# Editing a minibinder against a Desulfobacterales amino acid-binding protein

The target is an amino acid-binding protein from Desulfobacterales, possibly a single domain of it. The site centres on a largely hydrophobic surface of strands and neighbouring loops.

Target sequence: MKKVVITIIGPDRPGIIASVSETLFQLECNIENISQTLLQSAFAGIYVVSVPESMDSDELQQAIHSNLSDQHLLVVVMPHHAETRDFNKSPVESFIVTTSGPDQKGLVSKISRVIADHNANITNLAAVFKGGDDPDRNIMVYEIDVPVTTDIGRLSENLKNKASENGLELTLQHKNIFDAVNRI

The starting minibinder, with 68 residues and three helices: SNFFDGLSPRNQIKLTAYLAALEELIRQAKDPEDKRRLRRLMRRLIRAFKDNDQFEILEIIKEMVDFI

Computed backbone of the complex, before any changes:
């Protein structure tokens, strides 16, 4: 079994949770956690779900959306952090890139371009605010897989230069160090 | 310590999930102005989680529905 996060957003209507639960049960999936918010006329549900290892995320997304029978609901399936990288680990090392600073148009595109130019891949994109008091500060967090043949020092330098050109701070950490610091 | 590490495990998942939803809306949007508006929602969402501003988080989710 592997874990995914399923996000459903749209106009609220009766039966959304029941339909999602029925679909997941039919696909031999287990809901492990639910976070749900009802907002006057809007619905937002976030579900941590155990799914079969062979489950394709696009197929799961389509099955859920089809059974909801509602074109006005957004369904997003994303891998849970721990399970998305097994088949890629032999030739790569995983790093965490964090940027912080003022709002920027196209920041994700600019950082992604530097990462791609070094033959690295973004395997997860999360955005967080660094724990400070500055209300204009944006924090973006990227998980990346970097080929062992890539010059990590040069990647780090080019990332930091790109961030600095845009008034941003950037850090690059090996994921094993990041996970050790951030364990509960 | 950074801001994300200060979030409860539940709020870490929530912020990540909402940002993934915004990225998907940005990918689906055909109008460049809609992409810009959605990117502004991403920035507002991150700030709202930093400030623990529950009303702003709810407002952002409502605004996301307009793009669905």
């Amino acid at each position: 079994m592997k874990k995914v996060v399923i996000t459903i957003i749209g106009p609220d209507r009766p039966g959304i949770i029941a339909s999602v639960s029925e679909t997941l049960f039919q696909l031999e999936c287990n809901i492990e956690n639910i976070s749900q918010t009802l907002l006057q006329s809007a619905f937002a549900g976030i579900y941590v779900v155990s799914v079969p290892e062979s489950m394709d995320s696009d197929e799961l997304q389509q099955a859920i959306h089809s059974n909801l029978s509602d074109q006005h609901l957004l369904v997003v399936v994303m891998p849970h952090h721990a399970e998305t990288r097994d088949f890629n680990k032999s030739p790569v090392e995983s790093f965490i890139v964090t940027t912080s600073g003022p709002d920027q148009k196209g920041l994700v595109s600019k950082i992604s371009r530097v990462i791609a130019d070094h033959n690295a891949n973004i395997t997860n994109l999360a955005a967080v605010f660094k724990g400070g008091d500055d209300p204009d500060r944006n924090i973006m967090v990227y998980e990346i897989d970097v080929p062992v043949t890539t010059d990590i020092g040069r990647l780090s330098e080019n990332l930091k230069n790109k961030a600095s050109e845009n008034g941003l701070e950037l850090t690059l950490q090996h994921k094993n160090i990041f996970d050790a610091v951030n364990r509960i | 310590s950074n801001f994300f590490d200060g979030l409860s495990p539940r709020n870490q998942i929530k912020l990540t999930a909402y940002l993934a939803a915004l990225e998907e809306l940005i990918r689906q949007a055909k109008d460049p102005e809609d992409k810009r508006r959605l990117r502004r929602l991403m920035r507002r969402l991150i700030r709202a989680f930093k400030d623990n501003d529950q009303f702003e988080i709810l407002e952002i989710i409502k605004e996301m529905v307009d793009f669905i």

All structures and binding outcomes here come from computation, not experiment. Each variant is compared with the baseline, the best design up to that point.

## A17V, R43H and L58M

Predicted affinity falls sharply with these edits. In the starting binder, A17 rests against target T7 and I46, R43 forms a salt bridge with target D103, and L58 meets target T37 and L39. The variant cannot be placed reliably, so crowding by valine and loss of the salt bridge are only possibilities.

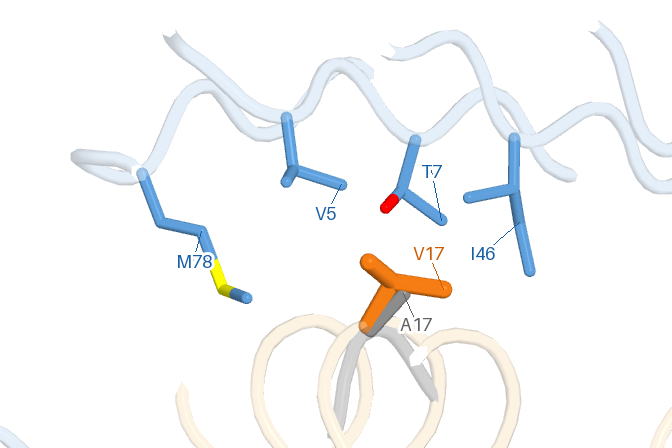
A17V overlaid on the earlier pose near target T7 and I46, with the old side chain gray, the new one orange and target residues blue. Dashes in these pictures mark polar contacts in a single prediction; only those that persist from model to model count as bonds in the text.

## L58Q

L58Q is predicted to bind better and is carried forward. The pose shifts, and this helix 3 residue keeps target L39 while trading T37 for L125. Its amide hydrogen-bonds to the L125 backbone, something leucine's side chain cannot do, which may explain the gain.

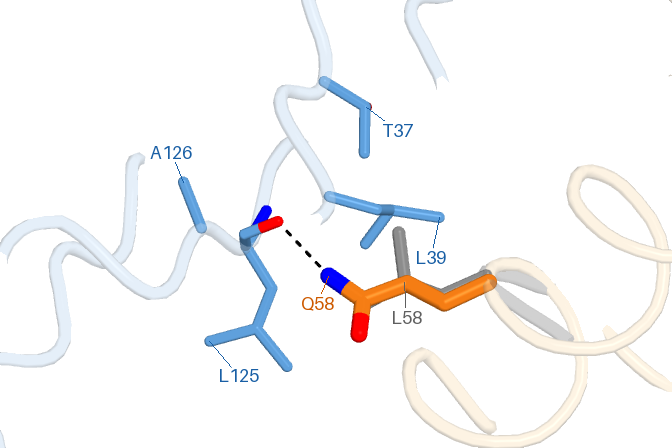
L58Q near target T37, L39 and L125, with the old binder overlaid on the new pose.

## R10E

R10E leaves predicted affinity about level, so the baseline stands. In helix 1, arginine contacts target T123 and pairs with the acidic E143 and D145. Glutamate only grazes target S35 in a shifted pose, suggesting that those salt bridges add little or that the shift compensates.

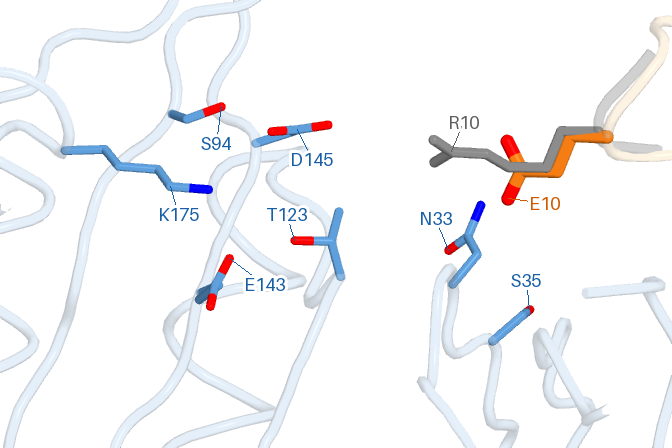
R10E with target S35, T123, E143 and D145.

## E24M

The predicted effect of E24M is strongly negative. The helix 1 glutamate lies against target L74 and V76, so methionine might look like a natural fit, yet no dependable pose emerges. The contacts do not explain this loss.

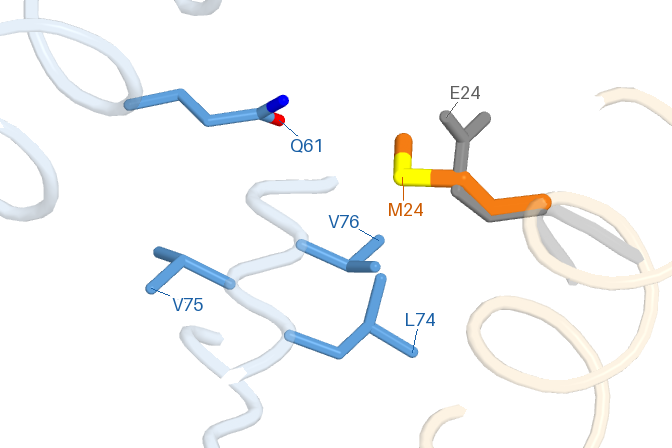
E24M overlaid on the earlier pose beside target L74 and V76.

## Y18V, L25E and Q58K

This combination is expected to be a much weaker binder. In the baseline, Y18 covers target I9, A44 and I46, L25 meets target L74, and Q58 bonds to target L125. Shrinking the aromatic residue or placing charges beside leucines could each hurt, but the new pose is uncertain and no edit is isolated.

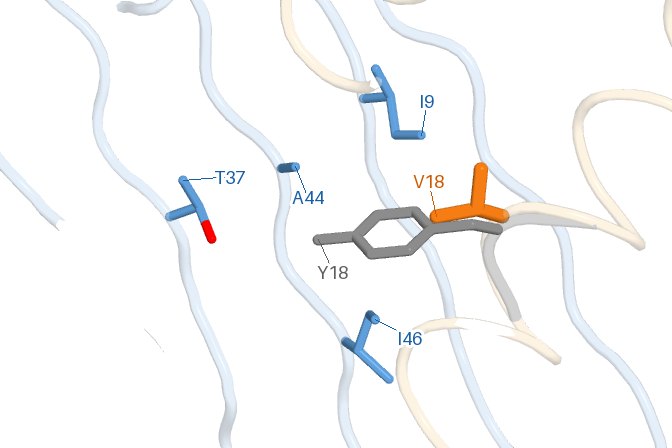
Y18V overlaid on the earlier pose near target I9, A44 and I46.

## R10S

With R10S, predicted affinity is essentially unchanged, and the edit is not kept. Serine gives up the salt bridges and hardly reaches target T123 and D145. Arginine's charge pairing again seems dispensable.

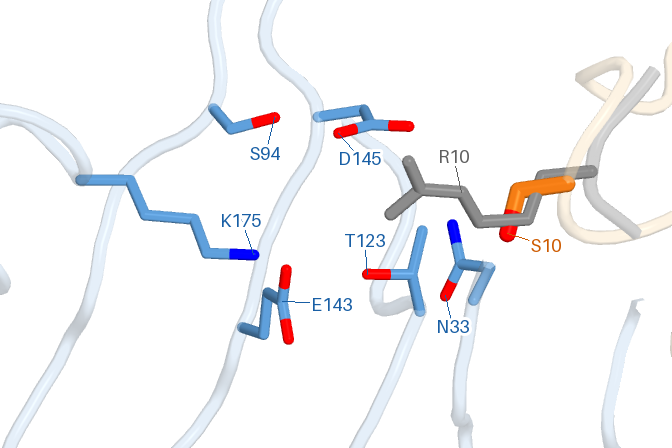
R10S with target T123, E143 and D145.

## R10I, A17E and L25V

Predicted affinity decreases steeply for this trio, and no reliable complex is modelled. Binder position 10 has tolerated other replacements, so suspicion leans toward the remaining edits. A17E puts a larger, charged group by target T7 and I46, while L25V shortens the side chain reaching target L74.

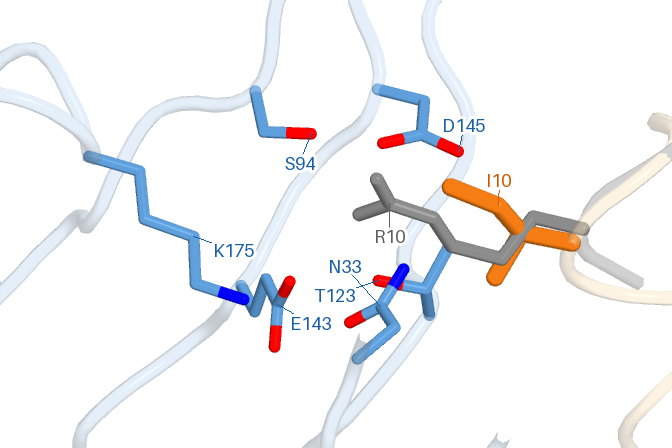
R10I overlaid on the earlier pose near target T123, E143 and D145.

## T16E, N52Y and F55L

Predicted affinity rises, and all three edits join the baseline. Binder loop residue N52 only brushes the target, whereas Y52 lies along target helix residues S109, S112, R113 and A116. F55 has no steady contact, but L55 nestles against the hydrophobic target residues V108, L125 and M140. E16 keeps threonine's contact with target M78.

Elsewhere, the backbone of binder D51 gains a hydrogen bond to target S109, and binder K14 loses one to target S35. The added packing plausibly drives the improvement, though no single edit can take the credit.

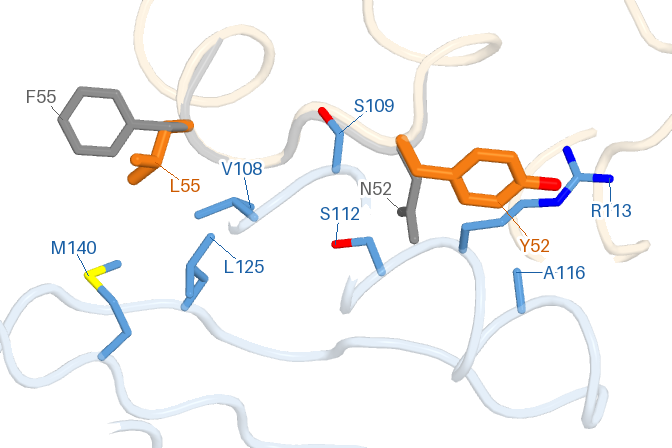
N52Y and F55L near target V108, S109, R113, A116, L125 and M140, with the old binder overlaid on the new pose.

## R10E, A20R and Q58N

Together these have a positive predicted effect and become the new baseline. Binder position 10 moves from target N33 and N121 to F87. The long R20 side chain settles against target M78, which alanine scarcely reaches. N58 keeps target L39 but loses the backbone bond to L125, and binder Q54 loses target V108.

The new packing may outweigh those losses. R10E alone was neutral on an earlier baseline, so its share is unclear.

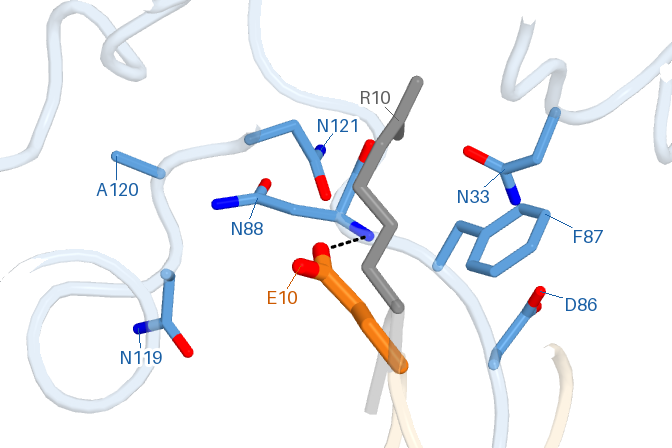
R10E with target N33, F87 and N121.

## A17G

A17G is predicted to bind worse. Without the methyl group, contact with target T7 and I46 becomes marginal. Binder E16 also loses its hydrogen bond to target H81, although binder E10 picks up target N121. Alanine probably fills a small space while supporting the helix better than flexible glycine.

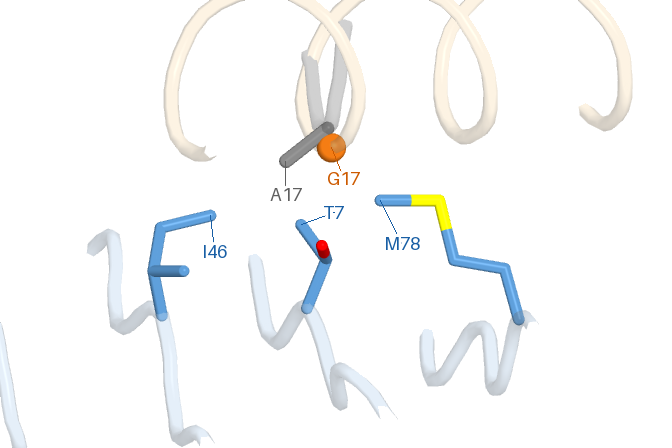
A17G with target T7, I46 and M78.

## I13K, K14V and A17Q

Predicted affinity falls a long way with this set, leaving no trustworthy pose. Baseline I13 sits against target V5 and F87, an unfriendly setting for a charge. K14 touches target I46 and hydrogen-bonds to N121, a bond valine's side chain cannot make. Glutamine may also be too big for binder position 17.

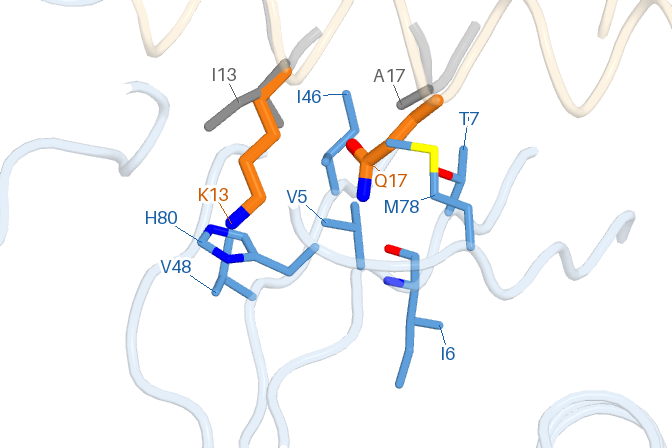
A17Q and I13K overlaid on the earlier pose near target V5, T7 and I46.

## S8Y, Y18W and V65L

This variant is expected to be a weaker binder. Unlike serine, Y8 reaches target A116 and hydrogen-bonds to D117. W18 adds target T7 to tyrosine's partners, and L65 keeps target G10, P11 and A42. The contacts alone do not account for the decline, though the larger side chains may fit less comfortably.

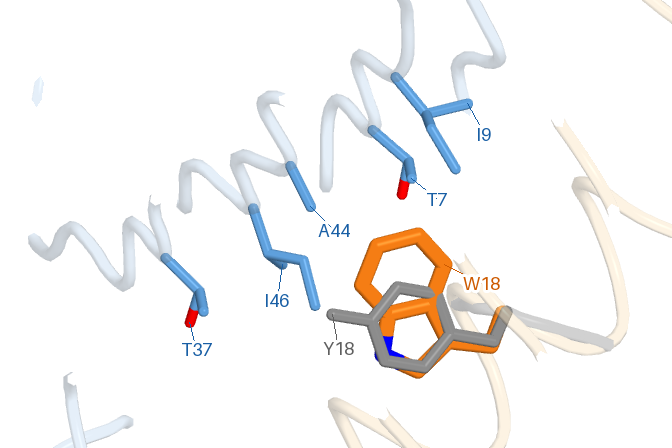
Y18W with target T7, I9, A44 and I46.

## E10K, I13K and A21I

These edits give a design predicted to bind far worse, with its placement unresolved. Both lysines replace residues touching target F87, and isoleucine adds bulk where alanine lightly meets target I9, L74 and V76. I13K has now appeared in two severe losses, which is suggestive, but it is never tested alone.

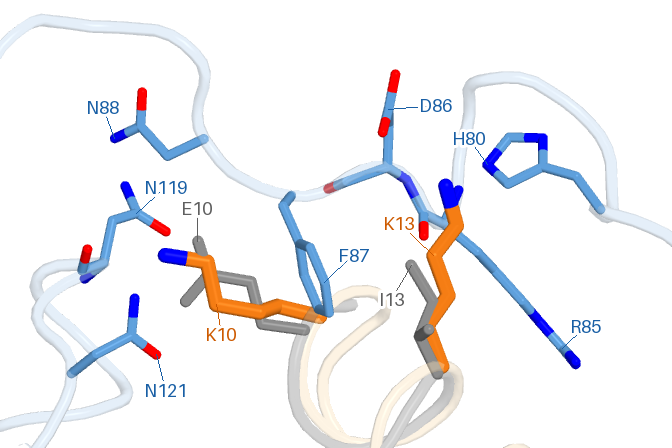
I13K and E10K overlaid on the earlier pose near target R85, F87 and N121.

## K14A, A17Y and I61M

Here the predicted effect is heavily negative, and no convincing pose results. Tyrosine may overfill the space by target T7 and I46, consistent with the losses in every variant that enlarges binder A17. However, K14A also removes the side chain bonding to target N121, and I61M reshapes one resting on target L39 and A44.

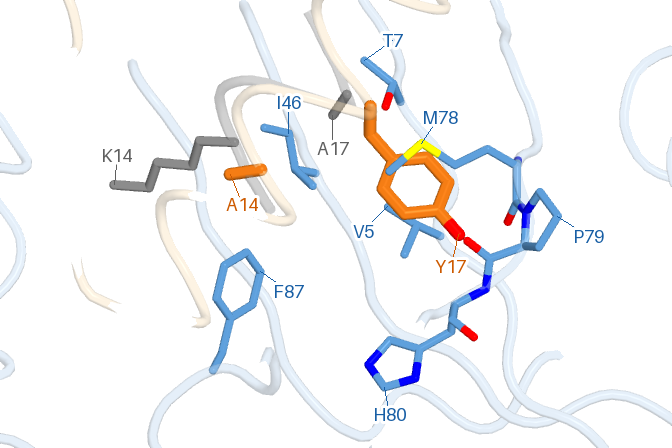
A17Y and K14A overlaid on the earlier pose near target T7, I46 and M78.

## L25M

Predicted affinity decreases with L25M. Both side chains contact target L74, so the partner is unchanged. Branched leucine may simply fit there better than the more flexible methionine.

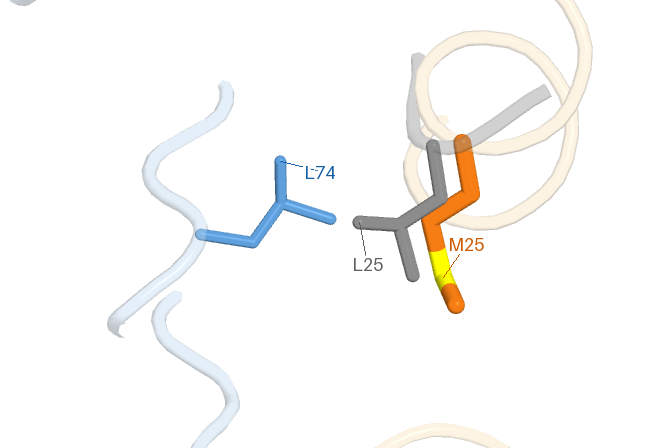
L25M beside target L74.

## F4K, K14P and L55I

The result of these edits is predicted to bind worse. I55 leaves target V108, L125 and M140 and only skims K130, while binder Y52 loses target A116. P14 drops the bond to target N121, loosens contact with I46 and may distort binder helix 1. Binder position 4 is peripheral either way, making the other two edits likelier causes.

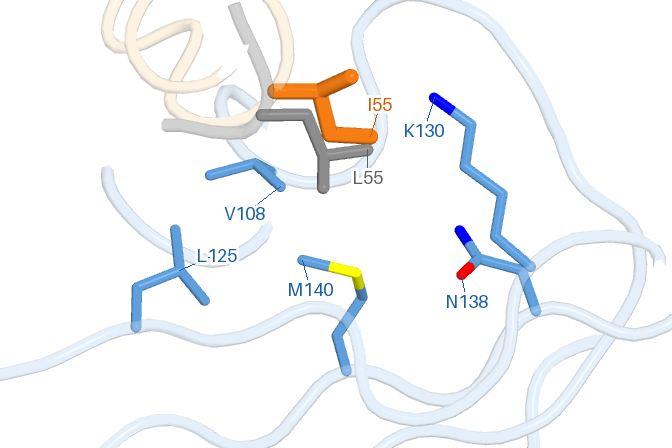
L55I with target V108, L125, K130 and M140.

## K14E, R20A and N58Q

Predicted affinity falls for this combination. E14 stays on target I46 but switches its hydrogen bond from N121 to S35. A20 retains only faint contact with target V76 and M78, and Q58 touches target L39 without recovering the L125 bond. Reduced packing on target M78 is one plausible cause, inseparable here from the other changes.

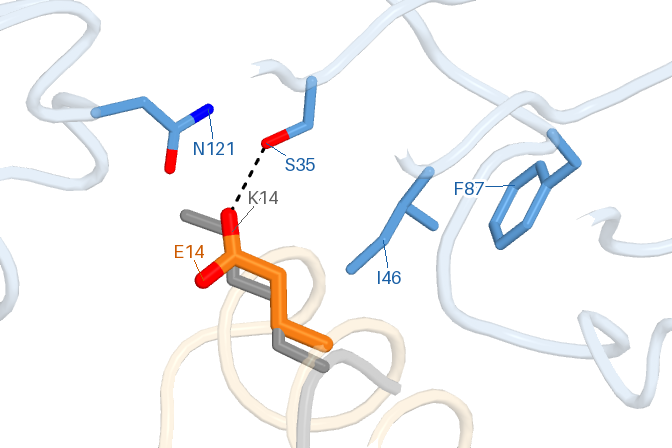
K14E with target S35, I46 and N121.

## The final design

The best design carries R10E, T16E, A20R, N52Y, F55L and L58N. It has a confidently modelled interface and is predicted to bind far better than the start.

Final sequence: SNFFDGLSPENQIKLEAYLRALEELIRQAKDPEDKRRLRRLMRRLIRAFKDYDQLEINEIIKEMVDFI

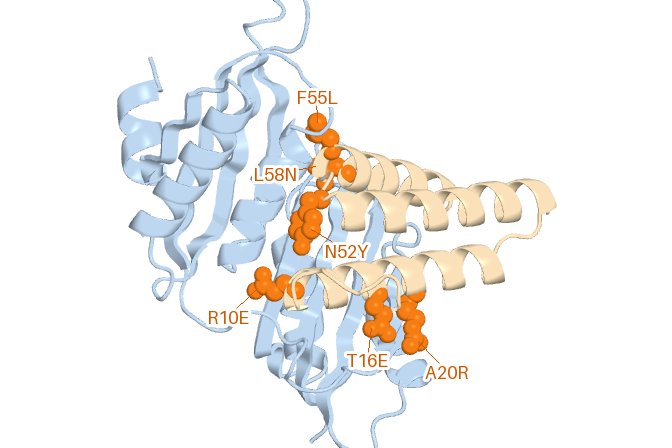
The final complex, with the target pale blue, the binder pale orange and side chains that differ from the start as orange spheres.

## What this target wants from a binder

The predictions favor closely fitted hydrophobic packing. On binder helix 1, that means I13 against target V5 and F87, a small A17 against T7 and I46, aromatic Y18 over I9, A44 and I46, and L25 beside L74. Helix 3 supplies L55 for the target's V108, L125 and M140 patch, supported by aliphatic I61 and V65, while binder Y52 covers the adjacent target helix.

Around that core, the favored binder keeps E24, has K14 bonded to target N121, pairs E16 with target R85 and rests R20 on target M78. Binder position 10 appears more forgiving.

The predictions argue directly against glycine at binder position 17 and methionine at 24 or 25. More tentatively, since the evidence comes from combined edits, they disfavor anything larger than alanine at 17, lysine at 13, and replacing K14, Y18 or L55.